Q: The target is bacterial primosomal replication protein N, or possibly one domain of it, with this sequence: MNRLQLTASVVERAAVRYTPAGVPIASATLQHRTEVVEAGIPRQVEMTIEAVAAGDASGRLEQCELGVETLFTGFLAKKSRNARTLVFHITALQDIGKD

The starting design is an antibody Fv: VH: QVQLVQSGAEVKKPGASVKVSCKASGYTITDYNTSWVRQAPGQGLEWMGVIFVDGSTIYAQKLQGRVTMTTDTSTSTAYMELRSLRSDDTAVYYCARLKGSGLDVWGQGTTVTVSS VL: DIQMTQSPSSLSASVGDRVTITCRASEDVYIILSWYQQKPGKAPKLLIYAADRLQTGVPSRFSGSGSGTDFTLTISSLQPEDFATYYCQQLYDRSTFGQGTKLEIK

This is the structural model for those sequences.
Amino acid sequence: MNRLQLTASVVERAAVRYTPAGVPIASATLQHRTEVVEAGIPRQVEMTIEAVAAGDASGRLEQCELGVETLFTGFLAKKSRNARTLVFHITALQDIGKD
Amino acid sequence: QVQLVQSGAEVKKPGASVKVSCKASGYTITDYNTSWVRQAPGQGLEWMGVIFVDGSTIYAQKLQGRVTMTTDTSTSTAYMELRSLRSDDTAVYYCARLKGSGLDVWGQGTTVTVSS
Amino acid sequence: DIQMTQSPSSLSASVGDRVTITCRASEDVYIILSWYQQKPGKAPKLLIYAADRLQTGVPSRFSGSGSGTDFTLTISSLQPEDFATYYCQQLYDRSTFGQGTKLEIK
């Protein structure tokens, strides 16, 4: 099982590109900041992660307002075979903002 | 039934242009994207680009600026023009229908020879 | 551009053998990968699309697997008509083909 849920905000986006079949691919940088408990000890976690979305998820990612906290669901994979960098492949998202 | 029929072989000199036609029968060319692929003698396949049903295009980076792909919906024909030809453009040029994520119907190929 | 590297570049096999050809992408191409067979003097023929889906009319001895960067084409029981050159193609970011794998009779 490879499933990640992450509350984060979009801080920058690349232009949408299209596959030769016309499938839209959106790319973004997500910023995550939270407090977690690890081994009974509170700690701050702050990071950025590269994310991509394809098809319907691409449209939803493009609609995200910059800086607005959103719940992203997807999976992790390497950017390339020899890369140390991971990419978050978004498959679903939902707003967690105000009513 | 479904087929792509390409124009005949071409012999060109360096610096010239070539325009290869690809006529679809058994289907409407504007229902599918059309891709172009070439193969130099004794070499592998090289993707050249795709023309979308709406007329927009994506080209291989190496060919950007030298290639133009178009369609004529009234004749159900796709075209590929390669300009400023060099000897290493000598190849068989194929058109192919893109269906989903595969090139499922191919033309018979057009040999283009570039020699001085 | 995303580079596609096939292994092996050539192989010899006998009728009835199980043959495996691999394709590695330099970047993640998800499942947007196809496999083609080409015989001398002929246009390529689509075998597999979307990494593991068999094209209509292709014998079931052909199968594909993989996602991301590592992909495999398998021929479960080699037939005389399967001696050809095989190519993988990514269709995720522009498109590129692998360099080809020549399958010869032993």
């Amino acid at each position: 099982m490879n499933r990640l849920q992450l509350t984060a905000s979009v801080v920058e986006r690349a232009a949408v590109r299209y596959t030769p079949a016309g499938v839209p691919i959106a790319s973004a940088t997500l910023q995550h900041r939270t407090e977690v408990v690890e081994a009974g000890i509170p700690r701050q976690v702050e990071m950025t992660i590269e994310a991509v979305a394809a098809g319907d998820a691409s449209g939803r990612l493009e609609q995200c307002e910059l800086g607005v906290e959103t719940l992203f669901t997807g999976f992790l994979a390497k950017k390339s075979r020899n890369a140390r960098t991971l990419v978050f492949h978004i498959t679903a998202l939902q707003d967690i903002g105000k009513d | 039934q479904v087929q792509l029929v390409q124009s005949g072989a071409e012999v060109k000199k360096p610096g010239a242009s070539v325009k290869v036609s690809c006529k679809a029968s058994g289907y409407t060319i504007t229902d599918y994207n059309t891709s172009w692929v070439r193969q130099a003698p004794g070499q592998g396949l090289e993707w050249m680009g795709v023309i979308f049903v709406d007329g927009s295009t994506i080209y291989a980076q190496k060919l950007q600026g030298r290639v133009t792909m178009t369609t004529d919906t009234s004749t159900s024909t796709a075209y590929m023009e390669l300009r400023s030809l060099r000897s290493d453009d000598t190849a068989v040029y194929y058109c192919a229908r893109l269906k989903g994520s595969g090139l499922d119907v191919w033309g018979q190929g057009t040999t283009v020879t570039v020699s001085s | 551009d995303i580079q596609m590297t096939q292994s092996p570049s050539s192989l010899s096999a006998s009728v009835g053998d199980r043959v495996t050809i691999t394709c590695r992408a330099s970047e993640d191409v998800y499942i947007i990968l196809s496999w083609y067979q080409q015989k001398p003097g002929k246009a390529p023929k689509l075998l597999i699309y979307a990494a593991d889906r068999l094209q209509t009319g292709v014998p079931s001895r052909f199968s594909g697997s993989g996602s991301g960067t590592d992909f495999t084409l398998t021929i479960s029981s080699l037939q005389p008509e399967d001696f050809a050159t095989y190519y993988c193609q990514q269709l995720y970011d522009r498109s590129t083909f692998g360099q080809g794998t020549k399958l010869e009779i032993k």

How does it sit on the target?

A: Every structure and outcome here is a prediction, with no experiment behind it. Residues are numbered sequentially along each chain.

The target's Pro20, in a loop, nestles among heavy-chain Trp47, Val50, Phe52 and Leu98 and light-chain Leu91, while heavy-chain Asn33 hydrogen-bonds to its backbone. On the adjoining strand, target Arg17 meets light-chain Tyr92 and forms a salt bridge with light-chain Asp93. Light-chain Asp28 hydrogen-bonds to target Lys79 and His89. Target Arg81 pairs with light-chain Asp70, but also lies against the like-charged light-chain Arg24.

Q: What happens with light-chain p.Ile31Thr and p.Asp93Ser together?

A: The variant ranks worse than the starting design. Ile31, in CDR-L1, has no steady target contact, whereas Asp93, in CDR-L3, packs and pairs its charge with target Arg17. The variant cannot be placed reliably, so its contacts are unknown, and neither mutation can take the blame alone.

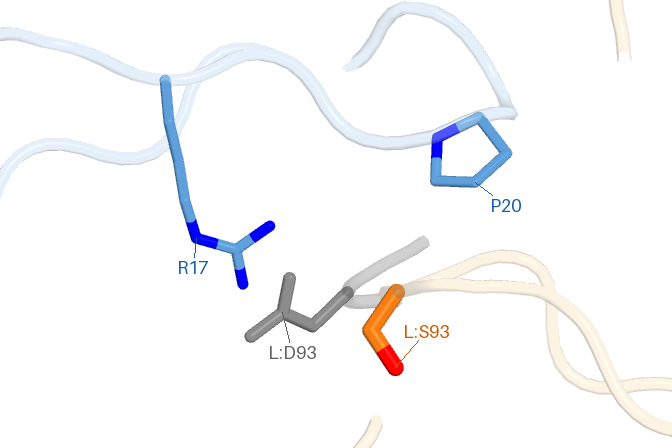
Light-chain p.Asp93Ser is shown with target Arg17 and Pro20, the old side chain in gray, the new one in orange and target residues in blue. Each close-up shows one of several predicted models, with close polar atoms joined by dashes; a bond that most other predictions lack is treated as absent in the text.

Q: And light-chain p.Asp93Glu by itself?

A: Computed binding goes down. Glutamate keeps the negative charge that faces target Arg17 and adds a methylene, but no dependable pose emerges. Charge alone is apparently not enough at this position.

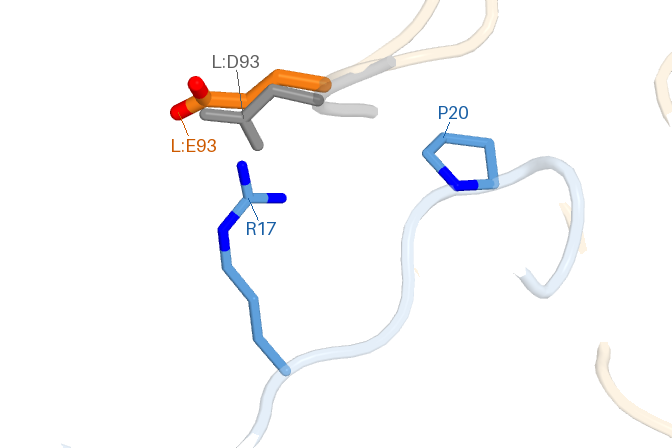
Light-chain p.Asp93Glu appears beside target Arg17 and Pro20.

Q: What about light-chain p.Asp93Gly?

A: It scores far below the starting design, which remains the current lead. Glycine removes the side chain that meets target Arg17 and gives the backbone more freedom. That might unsettle CDR-L3, although the pose is too uncertain to show it.

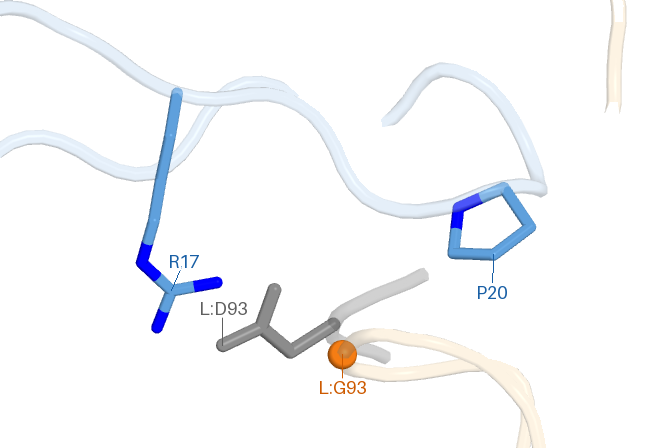
Target Arg17 and Pro20 are drawn with light-chain p.Asp93Gly.

Q: How does light-chain p.Tyr30Leu, in CDR-L1, fare?

A: It ranks better and becomes the current lead. The tyrosine only grazes target Phe75, and the leucine lightly touches target Ala54 and His89 instead. Light-chain Tyr92 also gains a hydrogen bond to target Arg17. A smaller nonpolar side chain may let the light chain settle more comfortably against the target's strands.

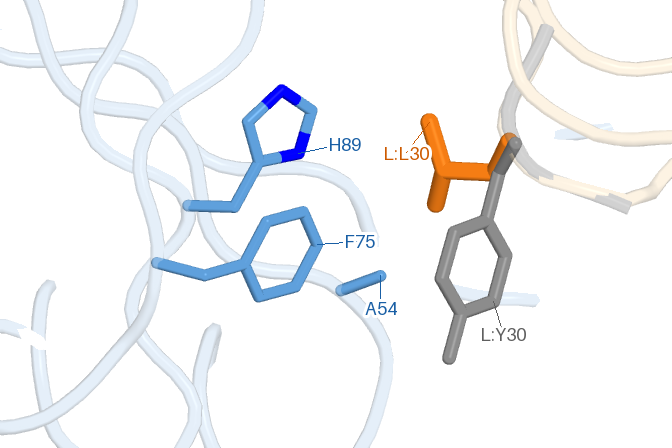
Light-chain p.Tyr30Leu is shown with target Ala54, Phe75 and His89.

Q: On that background, what does light-chain p.Asp93Asn do?

A: It is predicted to be strongly deleterious. Asparagine is close to aspartate in size, but its neutral amide cannot form the salt bridge to target Arg17 and has a different hydrogen-bonding pattern. Without a reliable pose, the cause of so large a drop stays open.

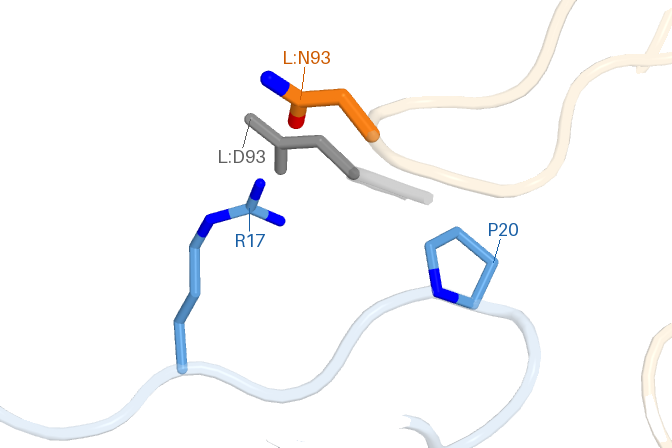
Light-chain p.Asp93Asn is drawn alongside target Arg17 and Pro20.

Q: What follows from light-chain p.Leu91Arg, also in CDR-L3?

A: Computed binding goes down sharply. Leu91 rests against target Pro20, and the arginine variant has no trustworthy placement. A long, charged side chain is probably hard to accommodate in the largely nonpolar pocket around the proline ring.

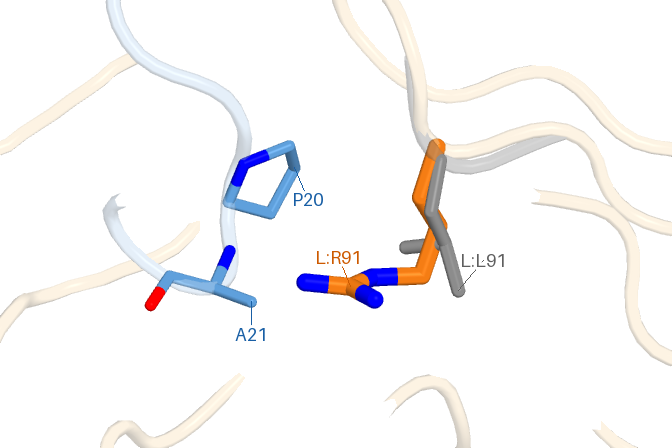
Light-chain p.Leu91Arg is laid onto the earlier design's pose, with target Pro20 and Ala21.

Q: And light-chain p.Leu91Ala?

A: That one is predicted to be neutral, so the current lead keeps leucine. Alanine still packs against target Pro20 despite its size. Taken with the arginine result, this suggests that the position suits a nonpolar residue but does not need leucine's full bulk.

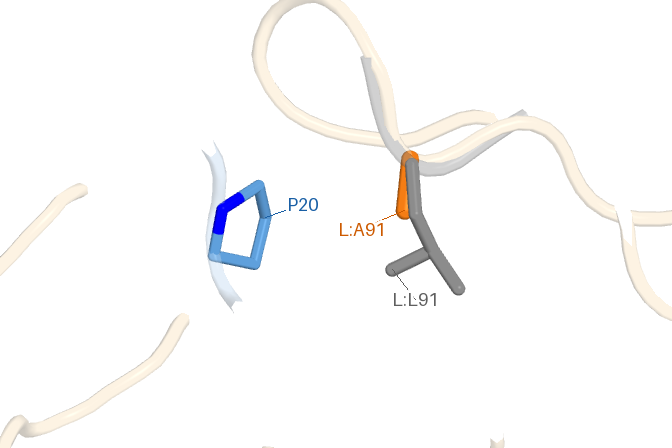
Light-chain p.Leu91Ala appears with target Pro20.

Q: What is the effect of heavy-chain p.Ser101Asp, in CDR-H3?

A: Computed binding goes up, and the mutation is carried forward. Serine makes no consistent contact with the target, and aspartate merely brushes target Ala21. The new charge has no evident partner, so the contacts do not explain the gain.

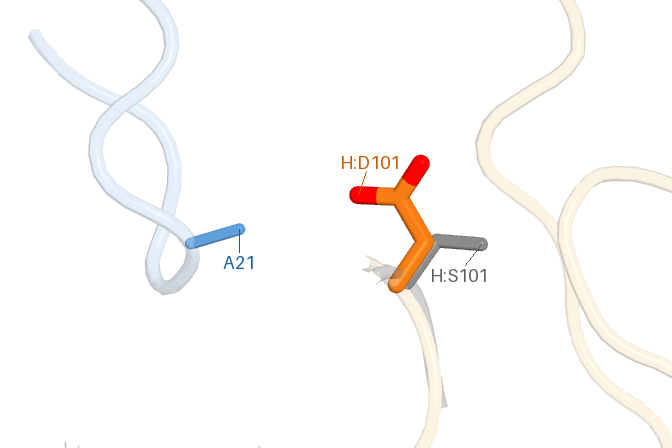
Heavy-chain p.Ser101Asp is shown with target Ala21.

Q: How about heavy-chain p.Val50Asn, in CDR-H2?

A: The variant ranks far worse than the current lead. Like valine, asparagine lies against target Pro20, and it adds a hydrogen bond to that residue's backbone. Heavy-chain Ile58 gains contact with the proline too, but heavy-chain Trp47, in the framework, loses it. The new bond plausibly fails to repay the lost aromatic packing and the cost of stripping water from an amide.

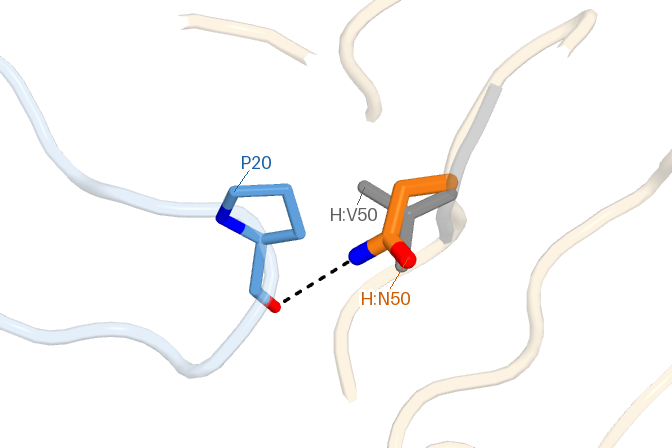
Target Pro20 is drawn with heavy-chain p.Val50Asn.

Q: What do heavy-chain p.Ile58Leu and p.Leu98Ile do as a pair?

A: They score above the current lead, and both are kept. In CDR-H2, Ile58 skims target Tyr18 and Thr19, while Leu58 skims only Tyr18. In CDR-H3, Ile98 packs against target Pro20 and Ala21 just as leucine does.

Elsewhere, heavy-chain Phe52 gains packing with target Thr19, and light-chain Thr69 with target Arg81. Moving the side-chain branches may subtly adjust the overall fit, but the two contributions cannot be separated.

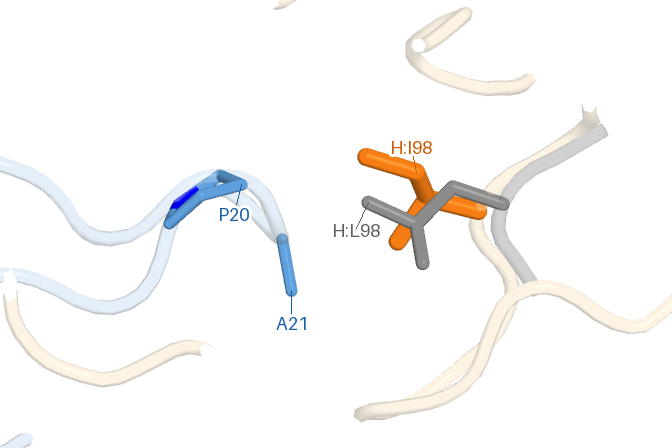
Heavy-chain p.Leu98Ile appears beside target Pro20 and Ala21.

Q: Where does light-chain p.Ile32Phe, in CDR-L1, come out?

A: It is predicted to be beneficial and joins the current lead. Isoleucine scarcely reaches target Thr19, whereas phenylalanine packs against target Val23. The larger ring probably covers a nonpolar patch of strand that isoleucine misses. The gain comes even though light-chain Thr69 loses its contact with target Arg81.

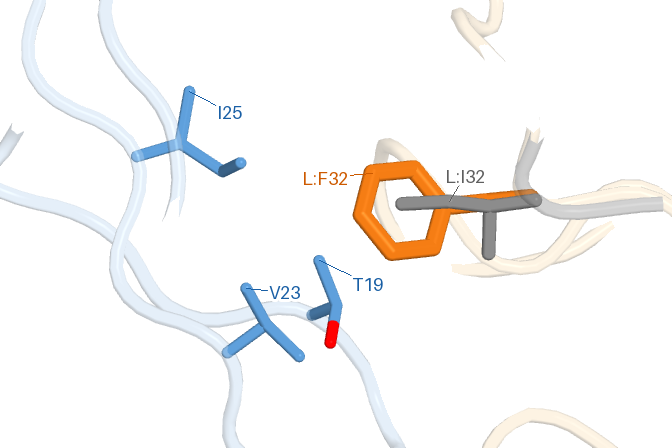
Light-chain p.Ile32Phe is shown with target Thr19, Val23 and Ile25.

Q: What does light-chain p.Arg94Glu do in CDR-L3?

A: Computed binding is essentially unchanged, and arginine stays. Arg94 has only a glancing contact with target Pro20, and glutamate has no lasting one. Such tolerance of a charge reversal suggests that this side chain lies at the margin of the interface.

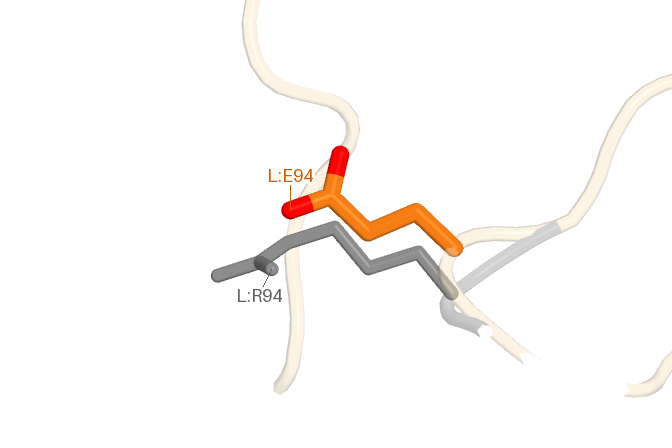
Light-chain p.Arg94Glu is shown with no target residue near enough to draw.

Q: And heavy-chain p.Phe52Tyr, in CDR-H2?

A: It ranks about level with the current lead and is not adopted. Either ring lies against target Tyr18, Thr19 and Pro20. Tyrosine adds hydrogen bonds to the backbone of the first two, and heavy-chain Asn33 gains one to the backbone of target Ala21. These bonds may do little more than replace those the same groups make with water.

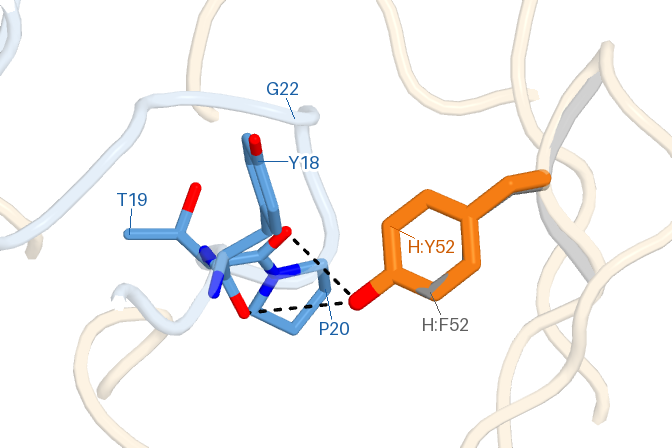
Heavy-chain p.Phe52Tyr is drawn with target Tyr18, Thr19, Pro20 and Gly22.

Q: What happens when light-chain p.Asp28Asn is combined with light-chain p.Tyr92Trp?

A: The combination scores below the current lead. In CDR-L1, Asn28 retains the backbone-to-backbone hydrogen bond with target Lys79 and the bond to target His89, adding one to the backbone of target Lys78. In CDR-L3, Trp92 keeps the packing against target Arg17 and Ile25 and extends it to target Val52. Its backbone still bonds to Arg17, but tyrosine's other hydrogen bond to that residue is gone. Light-chain Thr69 again touches target Arg81.

The lost bond, the bulkier ring or the loss of negative charge near the target's lysines could each outweigh the additions, but neither mutation is tested alone.

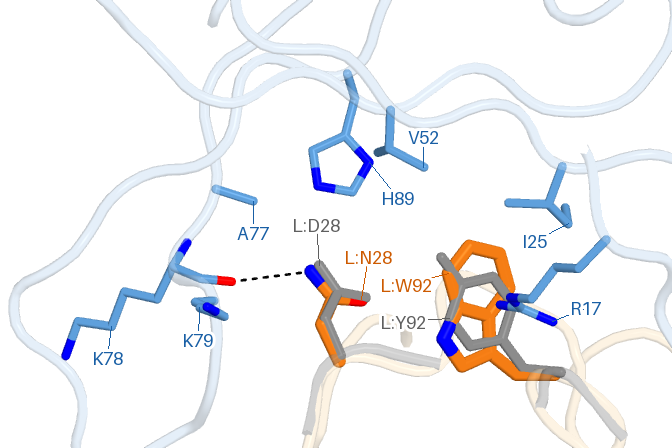
Light-chain p.Tyr92Trp and p.Asp28Asn appear with target residues including Arg17, Ile25, Val52, Lys78, Lys79 and His89.

Q: How does light-chain p.Asp93Ala compare?

A: It is predicted to be neutral, and aspartate is retained. Alanine gives up the salt bridge and only brushes target Arg17 and Pro20, so the bridge appears dispensable in this background. Lost charge is therefore no general explanation for the earlier drops at this position. Loop shape may matter, or the mutations adopted since may make the site more forgiving.

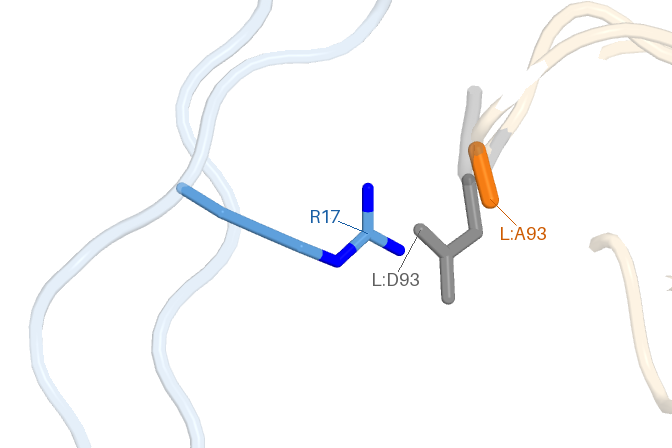
Light-chain p.Asp93Ala is shown beside target Arg17.

Q: What about light-chain p.Leu30Tyr with light-chain p.Asp93Ser?

A: Computed binding goes down a long way. Leu30 by now packs against target His89. The restored tyrosine does so too, hydrogen-bonds to it, and reaches target Val52 and Ala54. Ser93 loses the salt bridge and just grazes target Arg17 and Pro20. The drop agrees with the earlier preference for leucine at position 30, but serine may share responsibility. Extra contacts do not guarantee a better rank.

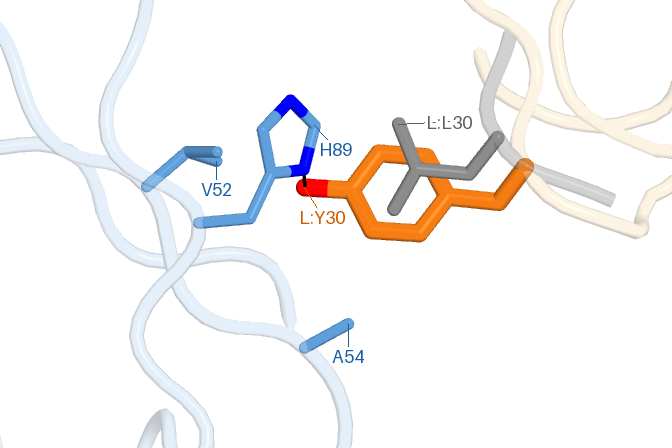
Target Val52, Ala54 and His89 are drawn with light-chain p.Leu30Tyr.

Q: And heavy-chain p.Phe52Tyr together with light-chain p.Arg94Pro?

A: The variant scores about the same, leaving the current lead in place. Heavy-chain Tyr52 again bonds to the backbone of target Tyr18 and Thr19, though it packs against only Thr19 and Pro20. Light-chain Pro94 touches target Pro20 as faintly as arginine does, and light-chain Tyr92 loses a hydrogen bond to target Arg17. Small gains and losses may cancel, or both mutations may matter little.

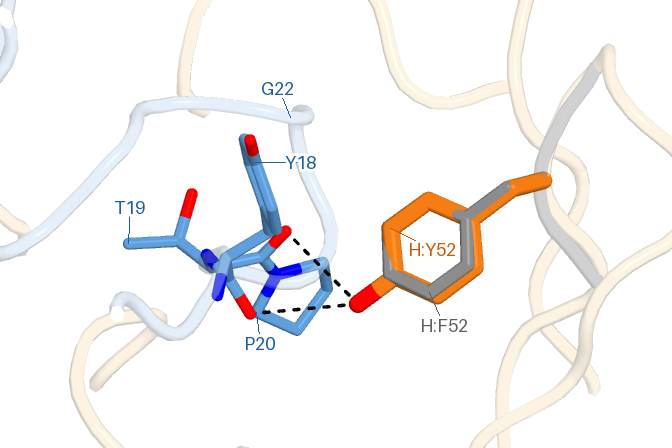
Heavy-chain p.Phe52Tyr appears alongside target Tyr18, Thr19, Pro20 and Gly22.

Q: Which design ranks best overall?

A: It carries heavy-chain p.Ile58Leu, p.Leu98Ile and p.Ser101Asp with light-chain p.Tyr30Leu and p.Ile32Phe. It ranks far better than the start, and its interface is predicted with confidence.

Its sequence is: VH: QVQLVQSGAEVKKPGASVKVSCKASGYTITDYNTSWVRQAPGQGLEWMGVIFVDGSTLYAQKLQGRVTMTTDTSTSTAYMELRSLRSDDTAVYYCARIKGDGLDVWGQGTTVTVSS VL: DIQMTQSPSSLSASVGDRVTITCRASEDVLIFLSWYQQKPGKAPKLLIYAADRLQTGVPSRFSGSGSGTDFTLTISSLQPEDFATYYCQQLYDRSTFGQGTKLEIK

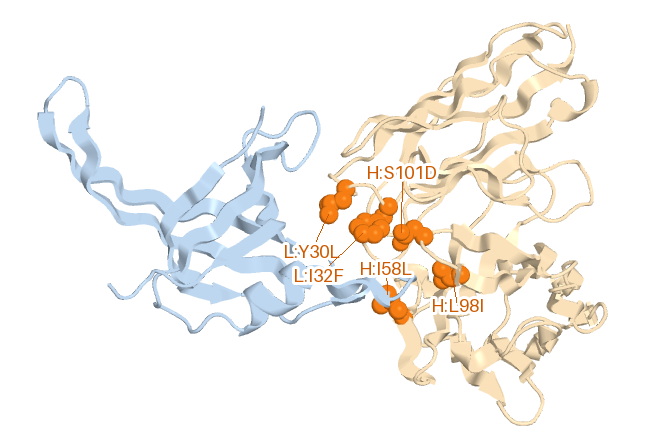
The whole final complex is shown with the target in pale blue, the binder in pale orange and the side chains that differ from the start as orange spheres.

Q: What does this target want from a binder?

A: The predictions favor a largely nonpolar pocket around target Pro20, made of heavy-chain Trp47, Val50, Phe52 and Ile98 and light-chain Leu91, with heavy-chain Asn33 bonding to the proline's backbone. Tyrosine is tolerated at heavy-chain 52 and alanine at light-chain 91. Asparagine at heavy-chain 50 and arginine at light-chain 91 are strongly disfavored.

Along the target's strands, they favor light-chain Leu30 against His89 and light-chain Phe32 against Val23. Heavy-chain Asp101 helps for unclear reasons, and heavy-chain Leu58 and Ile98 are supported only as a pair.

For the polar contacts, the favored design keeps light-chain Tyr92 and Asp93 at target Arg17, light-chain Asp28 at target Lys79 and His89, and the untested light-chain Asp70 at target Arg81. At light-chain 93, only alanine matches aspartate, while variants with glutamate, glycine, asparagine or serine rank worse in their respective backgrounds. Overall, the predictions favor well-fitted nonpolar side chains and give little reason to add a polar group merely for another hydrogen bond.